The surface covered by this nanobody lay on an HTH araC/xylS-type domain-containing protein. It was built from several helices and neighbouring loops, and it offered a mixture of tyrosine rings, aliphatic side chains and polar or charged groups.

Target sequence: METILYIKNMVCDRCKMAVSQTLQQLALHPLNVELGEVRIEETIDDRQRETLRRRLEALGFELLDDKKQQTIEQIKAAIIKLIRYTDGDSHMNLSDYLADRLHSDYSLLSKLFSEVTGLTIERYYIMQRIERVKELIRYDQQSLTEIAHQMNYSSVAYLSSQFKSVTGMTPTQFKNLKENTRKNLDQV

Starting nanobody: ELQLVESGGGLVQAGGSLTVSCAASGRTFSIYAMAWSRQAPGKERELVAGINRGGSTYYADTVKGRFTISRDNAKNTLYLQMNSLKPEDTAMYYCAASEMEQAATIGDFKYWGQGTQVTVSG

Here is the predicted structure of the unmutated complex.
Amino acid sequence: METILYIKNMVCDRCKMAVSQTLQQLALHPLNVELGEVRIEETIDDRQRETLRRRLEALGFELLDDKKQQTIEQIKAAIIKLIRYTDGDSHMNLSDYLADRLHSDYSLLSKLFSEVTGLTIERYYIMQRIERVKELIRYDQQSLTEIAHQMNYSSVAYLSSQFKSVTGMTPTQFKNLKENTRKNLDQV
Amino acid sequence: ELQLVESGGGLVQAGGSLTVSCAASGRTFSIYAMAWSRQAPGKERELVAGINRGGSTYYADTVKGRFTISRDNAKNTLYLQMNSLKPEDTAMYYCAASEMEQAATIGDFKYWGQGTQVTVSG
């Protein structure tokens, strides 16, 4: 019988590897490792769960027991997946995507998310979209116009306005701050 | 539920002007961020103009300086004034609405009209 584990902070591919290795070290067999959700072959008792929890905490991960917290992490993971793995070309709007993926009414998900986190799903989504933009700027291989196109912004002005709403600065100001930081480190 | 109906499309000569409008019903119009998008044959749908709840406007680079978006909250109507039209502006034009205060991508918009055709001949 399969067991589904919900893991907070499991939001990147390197995180998947670390979690998978931890499971294997405990003789557990991962069937599927997705952002925020892991399926294993075994059923685990309370002692095994506590051992796994401690090992995951040592790596910076949190094993969730609360159904509500697990739902929040599923919302977060689904949003990150939408942003990073659809290349910005979504055929579904955010609300329909989340309702379909989580098999739940969006208004219920939205209410739960805001009551628990203090953030709207919309705000979290915008924040994660801007985190992806920051990552693309750090790669320093694309112009702001190219990043805006990749992320489906209609213009650099749209991207800049939303970026400033989240970070307090324009993308150009952010890029210049990163360049100055790199120069200072090189001089030390 | 919010319903959107576009009108005012048609055939226009290059260099001409056209206004398209979008009538909203079913919900209070003023709580939505609004946009116009377009889809030419064989191309992806693109946002051309947006207006947030507070009245700030945004434009795609391809239409900046030629198109003007405006809203009349008392009439629940969104407008797009299109000047200096080019054959490349030929597309189906769609009205869109978002519950997000500031929407910036196609995926940010939940409510869509059926579209109005604008054809610009040379």

Every structure and outcome described here was computed by prediction, and none was measured. Numbering is sequential along each chain and follows no antibody scheme.

In the starting model, the binder's CDR3 laid Met100 against target Glu122, Tyr125 and Ile126, placed Ala104 and Thr105 by target Tyr153, and paired Asp108 with target Arg129. From CDR2, Gly50 and Tyr58 met target Tyr158, while framework Leu47 rested on target Ser154. Each round altered the current lead, meaning the best nanobody up to that point.

## Round 1: M100R+G107N

The CDR3 substitutions M100R+G107N weakened the modelled interaction. Met100 had nestled against target Glu122, Tyr125 and Ile126, and Gly107 had grazed target Asn93 and Leu94, but the variant could not be placed reliably. Arginine may have suited the partly nonpolar patch poorly, although neither change was tested alone. The starting design remained the lead.

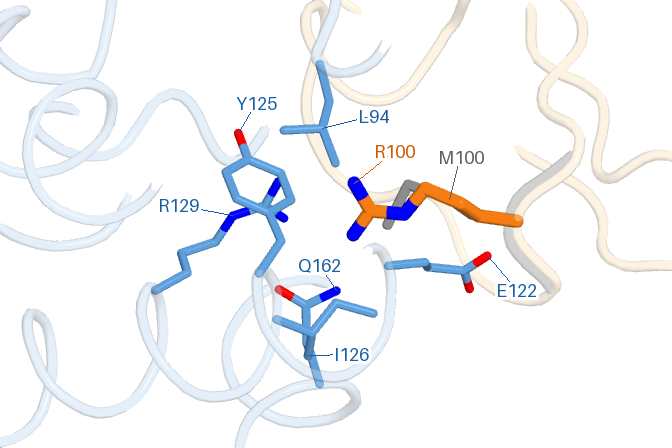
M100R is laid onto the earlier pose near target Glu122, Tyr125 and Ile126, with the old side chain gray, the new one orange and target residues blue. Dashes in these pictures mark polar contacts in a single prediction; the text counts only contacts that most of the models share.

## Round 2: G107T

With G107T in CDR3, predicted affinity rose. Threonine kept glycine's light contact with target Asn93 and Leu94 and also brushed target Met92. Such faint contacts explained little, but a β-branched residue restricts the backbone more than glycine does and may have steadied the loop. This variant became the current lead.

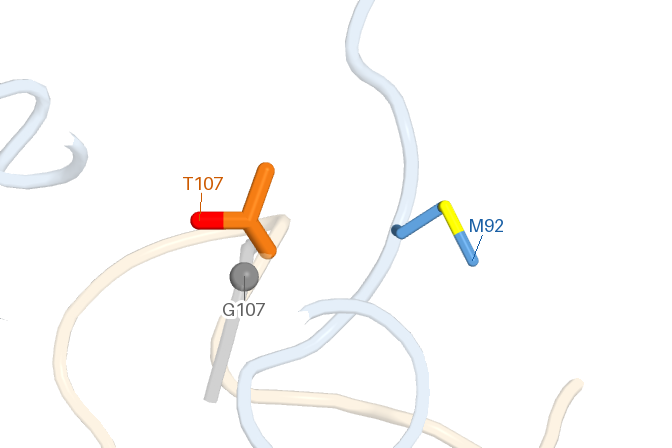
G107T is shown beside target Met92.

## Round 3: T105V

T105V in CDR3 left predicted affinity about level. Valine, which has a methyl group in place of threonine's hydroxyl, sat against the same target residues, Asn152 and Tyr153, suggesting that the hydroxyl was dispensable. At target Ser154, binder Leu47 exchanged packing for a backbone hydrogen bond, and binder Ala104 lost a bond between backbones. The substitution was not retained.

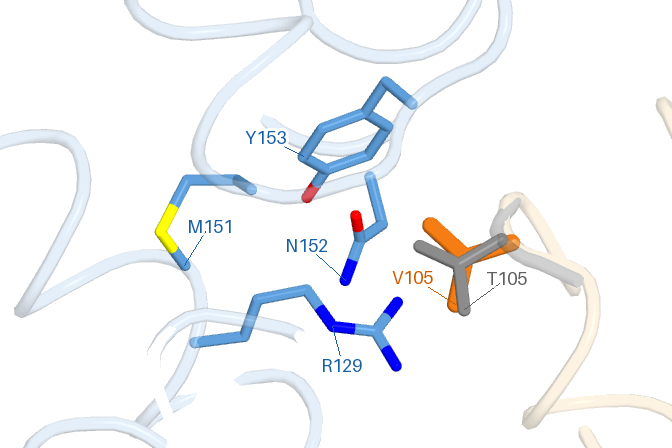
T105V is shown with target Arg129, Met151, Asn152 and Tyr153.

## Round 4: Y59Q

The CDR2 substitution Y59Q was expected neither to help nor to hurt. Tyrosine had only skimmed target Ser155, and glutamine made no lasting contact, so there was apparently little to lose. The lead kept Tyr59.

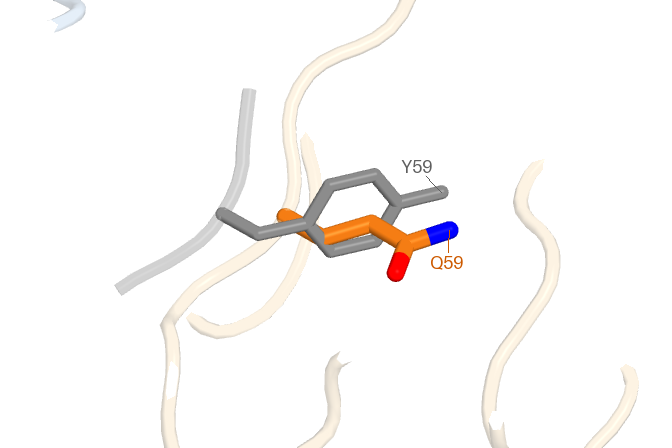
Y59Q is shown with no target residue close enough to draw.

## Round 5: F109K

After F109K in CDR3, predicted affinity fell sharply. Phe109 had made only marginal contact with target Asn93, yet the lysine variant had no dependable pose. That contact could not explain so large a loss. The ring may instead have supported CDR3 against the nanobody's own body, a role ill suited to a charged side chain. The variant was discarded.

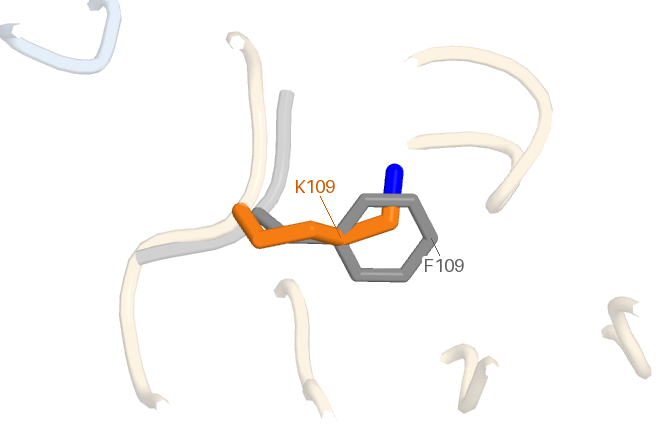
F109K is laid onto the earlier pose, with no target residue near enough to draw.

## Round 6: Y58H+Y59S

Together, Y58H+Y59S in CDR2 left the modelled interaction much as it was. Tyr58 had leaned on target Tyr158 and Ser161 and formed a hydrogen bond with the latter. Histidine kept only the Tyr158 contact, and Ser59 lost the light touch on target Ser155. Neither binder tyrosine seemed essential, but the lead stayed unchanged.

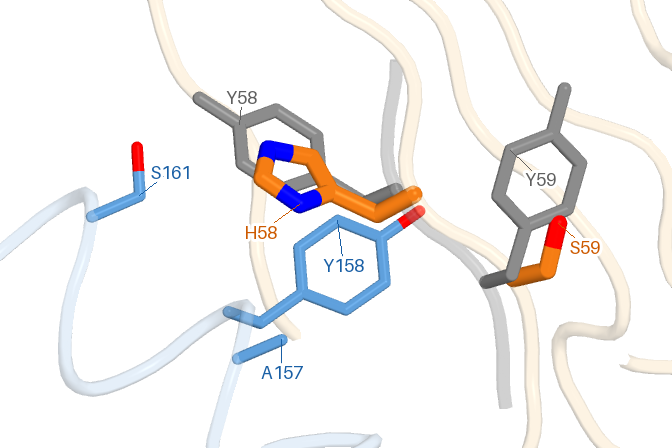
Y58H+Y59S is shown with target Ala157, Tyr158 and Ser161.

## Round 7: Q102T

Q102T in CDR3 made no appreciable difference to predicted affinity. In the current lead, Gln102 formed a backbone hydrogen bond with target Gln162 and another hydrogen bond with target Ser165. Threonine preserved the first and redirected the second to Gln162, apparently an even trade. Binder Met100 also gained contact with target Leu94, and binder Ala104 a backbone hydrogen bond to target Ser154, without net benefit. Gln102 stayed.

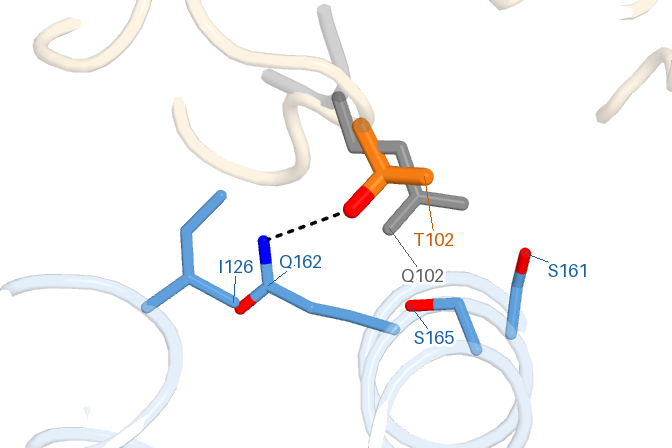
Q102T is shown among target Ile126, Ser161, Gln162 and Ser165.

## Round 8: Y32K+Y58V

With Y32K+Y58V, in CDR1 and CDR2 respectively, the modelled interaction grew stronger. Neither tyrosine nor lysine at binder position 32 held a steady contact with the target. Val58 gave up the hydrogen bond to target Ser161 but fitted against target Ala157 as well as Tyr158 and Ser161. Binder Leu47 gained contact with target Tyr158 and a backbone hydrogen bond to target Ser154.

A compact nonpolar side chain may have let this face settle more snugly on the helix, although an indirect contribution from Lys32 could not be excluded. Both substitutions joined G107T in the current lead.

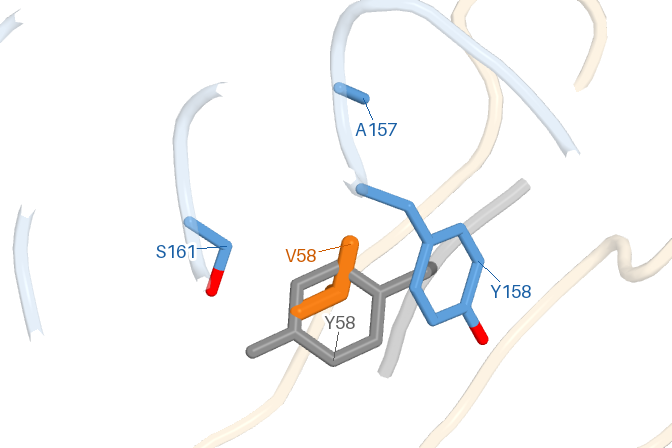
Y58V is shown against target Ala157, Tyr158 and Ser161.

## Round 9: M100Q+T105D

The CDR3 pair M100Q+T105D was expected to hurt badly. Met100 had lain against target Leu94, Glu122 and Tyr125, and Thr105 against target Asn152 and Tyr153, whereas the variant gave no trustworthy pose. Both changes put more polar groups beside aromatic rings, where shedding water would probably be costly. Their separate effects were unknown, and both were dropped.

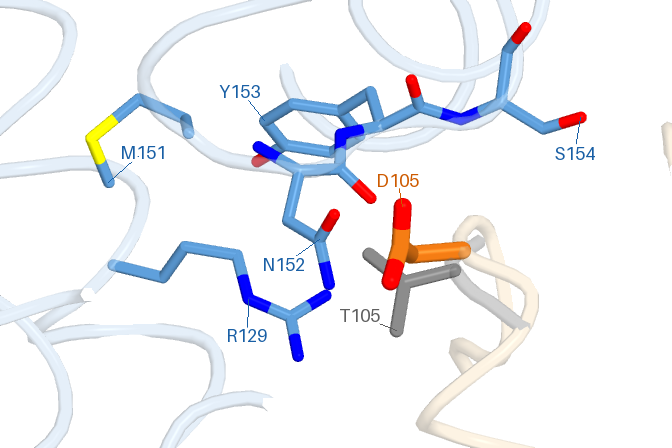
T105D is laid onto the earlier pose near target Arg129, Asn152 and Tyr153.

## Round 10: T105P

T105P lowered predicted affinity. Proline retained the contacts with target Asn152 and Tyr153 and added one with target Arg129, so lost packing was not the evident cause. Its ring removes the backbone NH and limits rotation, which may have strained CDR3. The lead kept threonine.

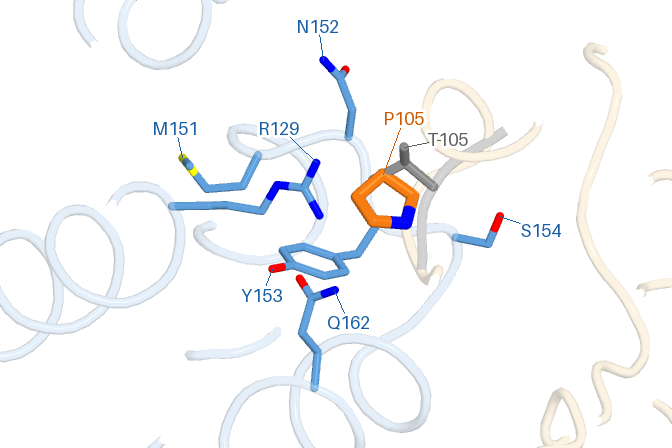
T105P is shown with nearby target residues including Arg129, Asn152, Tyr153 and Gln162.

## Round 11: T105V

When T105V was made in the current lead, predicted affinity again held steady. Valine reached target Arg129 in addition to Asn152 and Tyr153. Elsewhere, a backbone hydrogen bond appeared between binder Ala49 and target Tyr158, and one vanished between binder Thr107 and target Asn93. Valine seemed an adequate mimic of threonine's shape, but it was not adopted.

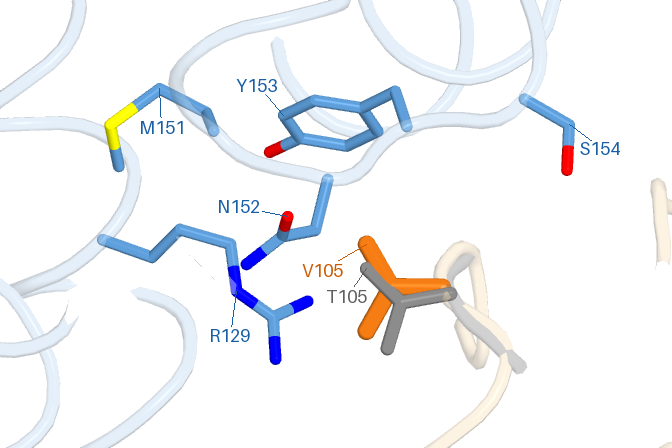
T105V is shown beside target Arg129 and the stretch from Met151 to Ser154.

## Round 12: T107S

T107S in CDR3 left the modelled interaction essentially unchanged. By this stage Thr107 rested against target His91 and formed a backbone hydrogen bond with target Asn93. Serine did both, although binder Gln102 lost its hydrogen bond to target Ser165. Threonine's methyl group therefore appeared to matter little here. The lead retained Thr107.

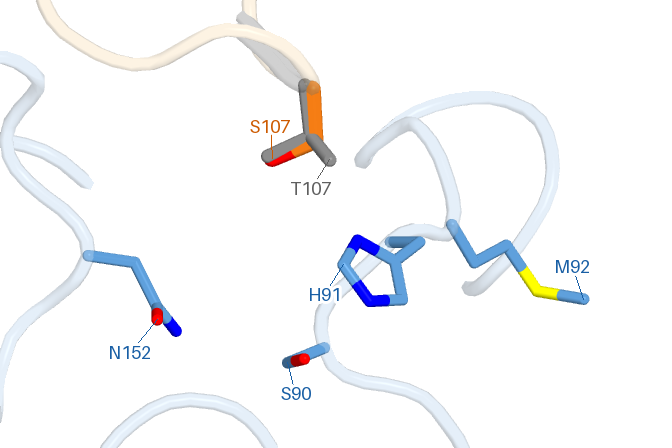
T107S is shown with target Ser90, His91, Met92 and Asn152.

## Round 13: T107I

With T107I, the modelled interaction became much weaker. The contact with target His91 and the backbone bond to target Asn93 gave way to glancing contacts with target Leu82, Ser90, Met92, Asn93, Leu94 and Tyr125. Binder Gln102 also lost its bond to target Ser165, but that loss had been tolerated in the serine variant. Isoleucine was probably too bulky or too nonpolar to sit well against this target loop, and it was rejected.

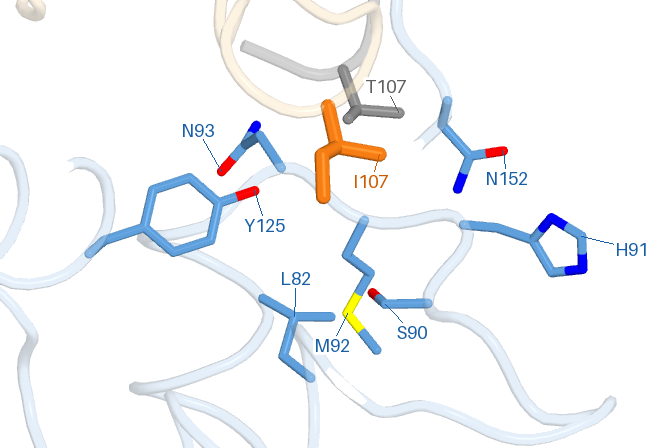
T107I is shown near target Leu82, Tyr125 and the loop from Ser90 to Asn93.

## Round 14: Y59W

Y59W in CDR2 had no clear effect on predicted affinity. Tryptophan, like the tyrosine it replaced, merely grazed target Ala157. Taken with the glutamine and serine variants, this suggested a permissive position at the rim of the interface. The substitution was not carried forward.

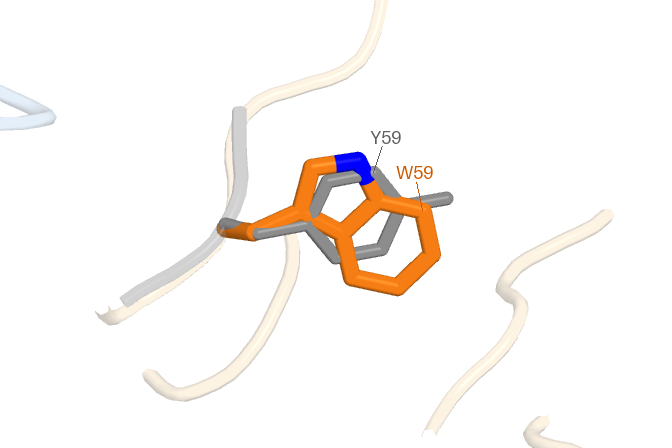
Y59W is shown without target residues, none being close enough to draw.

## Round 15: Q102N

Q102N in CDR3 was expected to help. Asparagine, one methylene shorter than glutamine, kept the backbone hydrogen bond to target Gln162 and lay against target Ser165 instead of hydrogen bonding to it. Binder Thr107 lost its backbone bond to target Asn93. These contacts did not readily explain the gain. The shorter amide may have fitted the helix better, though shortening alone had not sufficed with threonine in an earlier lead. Asn102 entered the current lead.

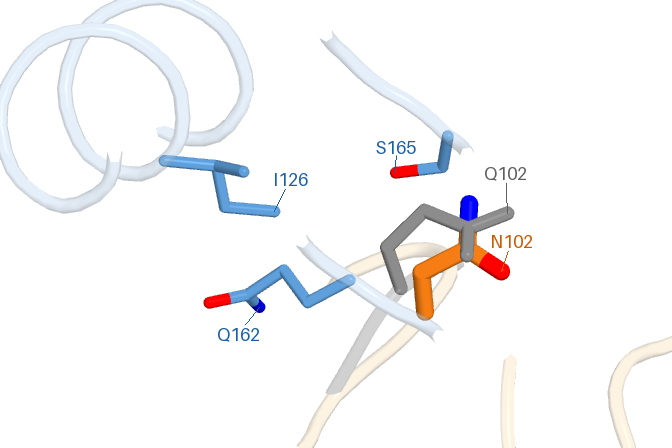
Q102N is shown with target Ile126, Gln162 and Ser165.

## Round 16: T105S

Following T105S, predicted affinity fell. Serine stayed against target Asn152 and formed a hydrogen bond with target Arg129, but it lost contact with target Tyr153. Binder Asn102 also lost its packing against target Ser165. New hydrogen bonds from binder Ala104 to target Ser154 and from binder Thr107 to target Asn152 did not compensate. Since valine had been tolerated, the branched shape against the tyrosine ring probably mattered more than polar bonding. Thr105 remained.

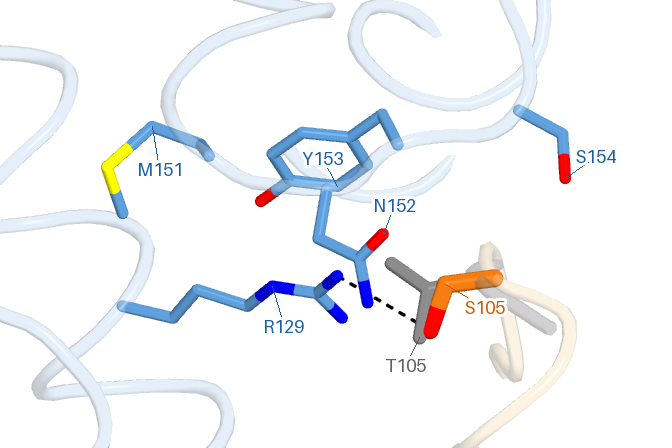
T105S is shown with nearby target residues including Arg129, Asn152 and Tyr153.

## Round 17: E101N

The CDR3 substitution E101N greatly weakened the modelled interaction. Glu101 had only brushed target Ile126, and asparagine made no consistent contact. Nevertheless the pose shifted, and packing was lost between binder Leu47 and target Ser154 and between binder Val58 and target Ser161. Glutamate's own contact did not account for this, though its charge may have helped to shape or orient CDR3. The variant was set aside.

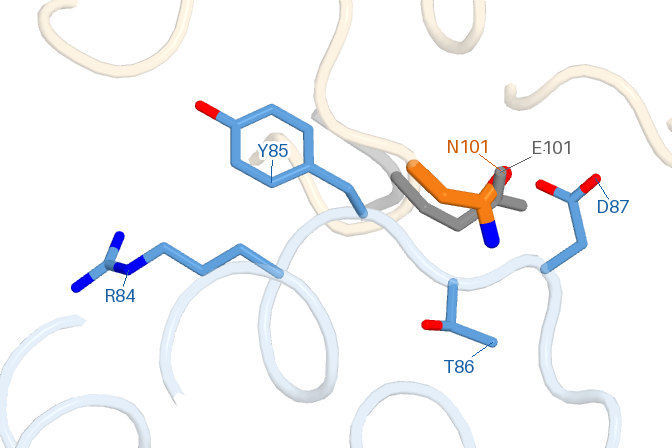
E101N is shown with the old binder laid onto the new pose, near target Arg84, Tyr85, Thr86 and Asp87.

## Round 18: G50I

G50I in CDR2 caused a large fall in predicted affinity. Glycine's backbone hydrogen bond to target Tyr158 was replaced by isoleucine pressing on that residue. Target Tyr158 instead made backbone hydrogen bonds with binder Leu47 and Ala60, and Leu47 lost its bond to target Ser154. The added bulk had probably taken space that the tyrosine needed. Gly50 was retained.

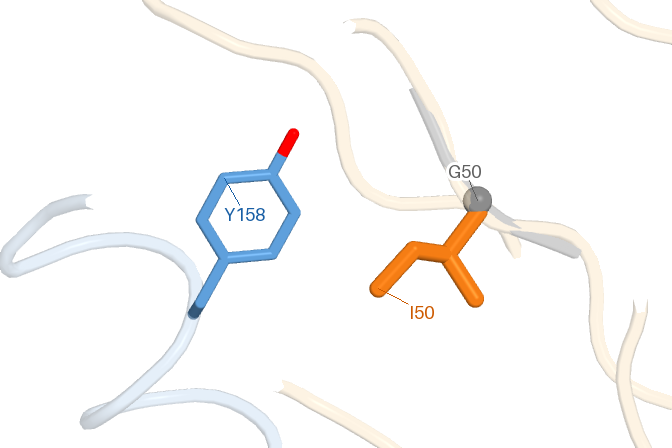
G50I is shown beside target Tyr158.

## The resulting design

The best design carried Y32K+Y58V+Q102N+G107T. Its modelled interaction was far stronger than that of the starting nanobody, although the interface was predicted with only moderate confidence.

Final nanobody: ELQLVESGGGLVQAGGSLTVSCAASGRTFSIKAMAWSRQAPGKERELVAGINRGGSTVYADTVKGRFTISRDNAKNTLYLQMNSLKPEDTAMYYCAASEMENAATITDFKYWGQGTQVTVSG

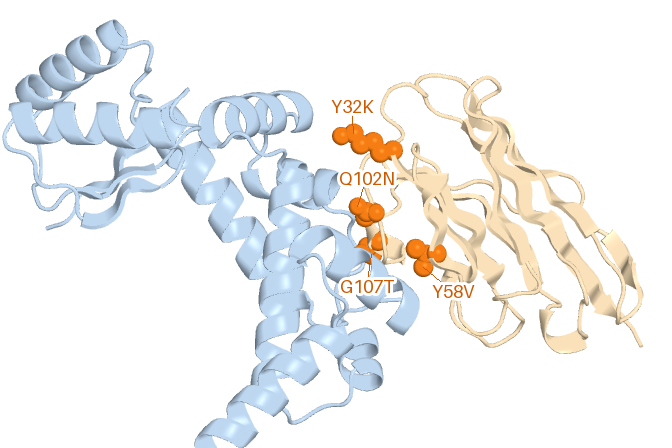
The whole final complex is shown with the target pale blue, the binder pale orange and the side chains that differ from the start as orange spheres.

## What the predictions favored

Around target Tyr153 and Tyr158, the predictions favored compact binder residues that fitted closely. Gly50 offered its backbone to Tyr158, which Leu47, Ala104 and Val58 also contacted, although valine's benefit was seen only together with Lys32. Binder position 105 did best with a small β-branched side chain, threonine or valine, against target Asn152 and Tyr153.

Elsewhere in CDR3, the favored arrangement placed nonpolar Met100 against target Tyr125 and Ile126, the short amide of Asn102 by target Gln162 and Ser165, and a small hydroxyl-bearing residue, threonine or serine, at position 107 beside target His91. Binder Asp108 and Lys110 formed salt bridges with target Arg129 and Asp96, respectively, while binder Glu99 lay near the like charge of target Glu122. None of these three binder positions was varied, so their contributions remained untested.

The predictions argued against isoleucine's bulk at binder positions 50 and 107, against proline or serine at 105, and against the paired changes that made position 100 polar or charged. Position 59 tolerated varied side chains, but sparse contact was no guarantee of such freedom: the models favored keeping the binder's acidic Glu101 and aromatic Phe109, even though both scarcely met the target.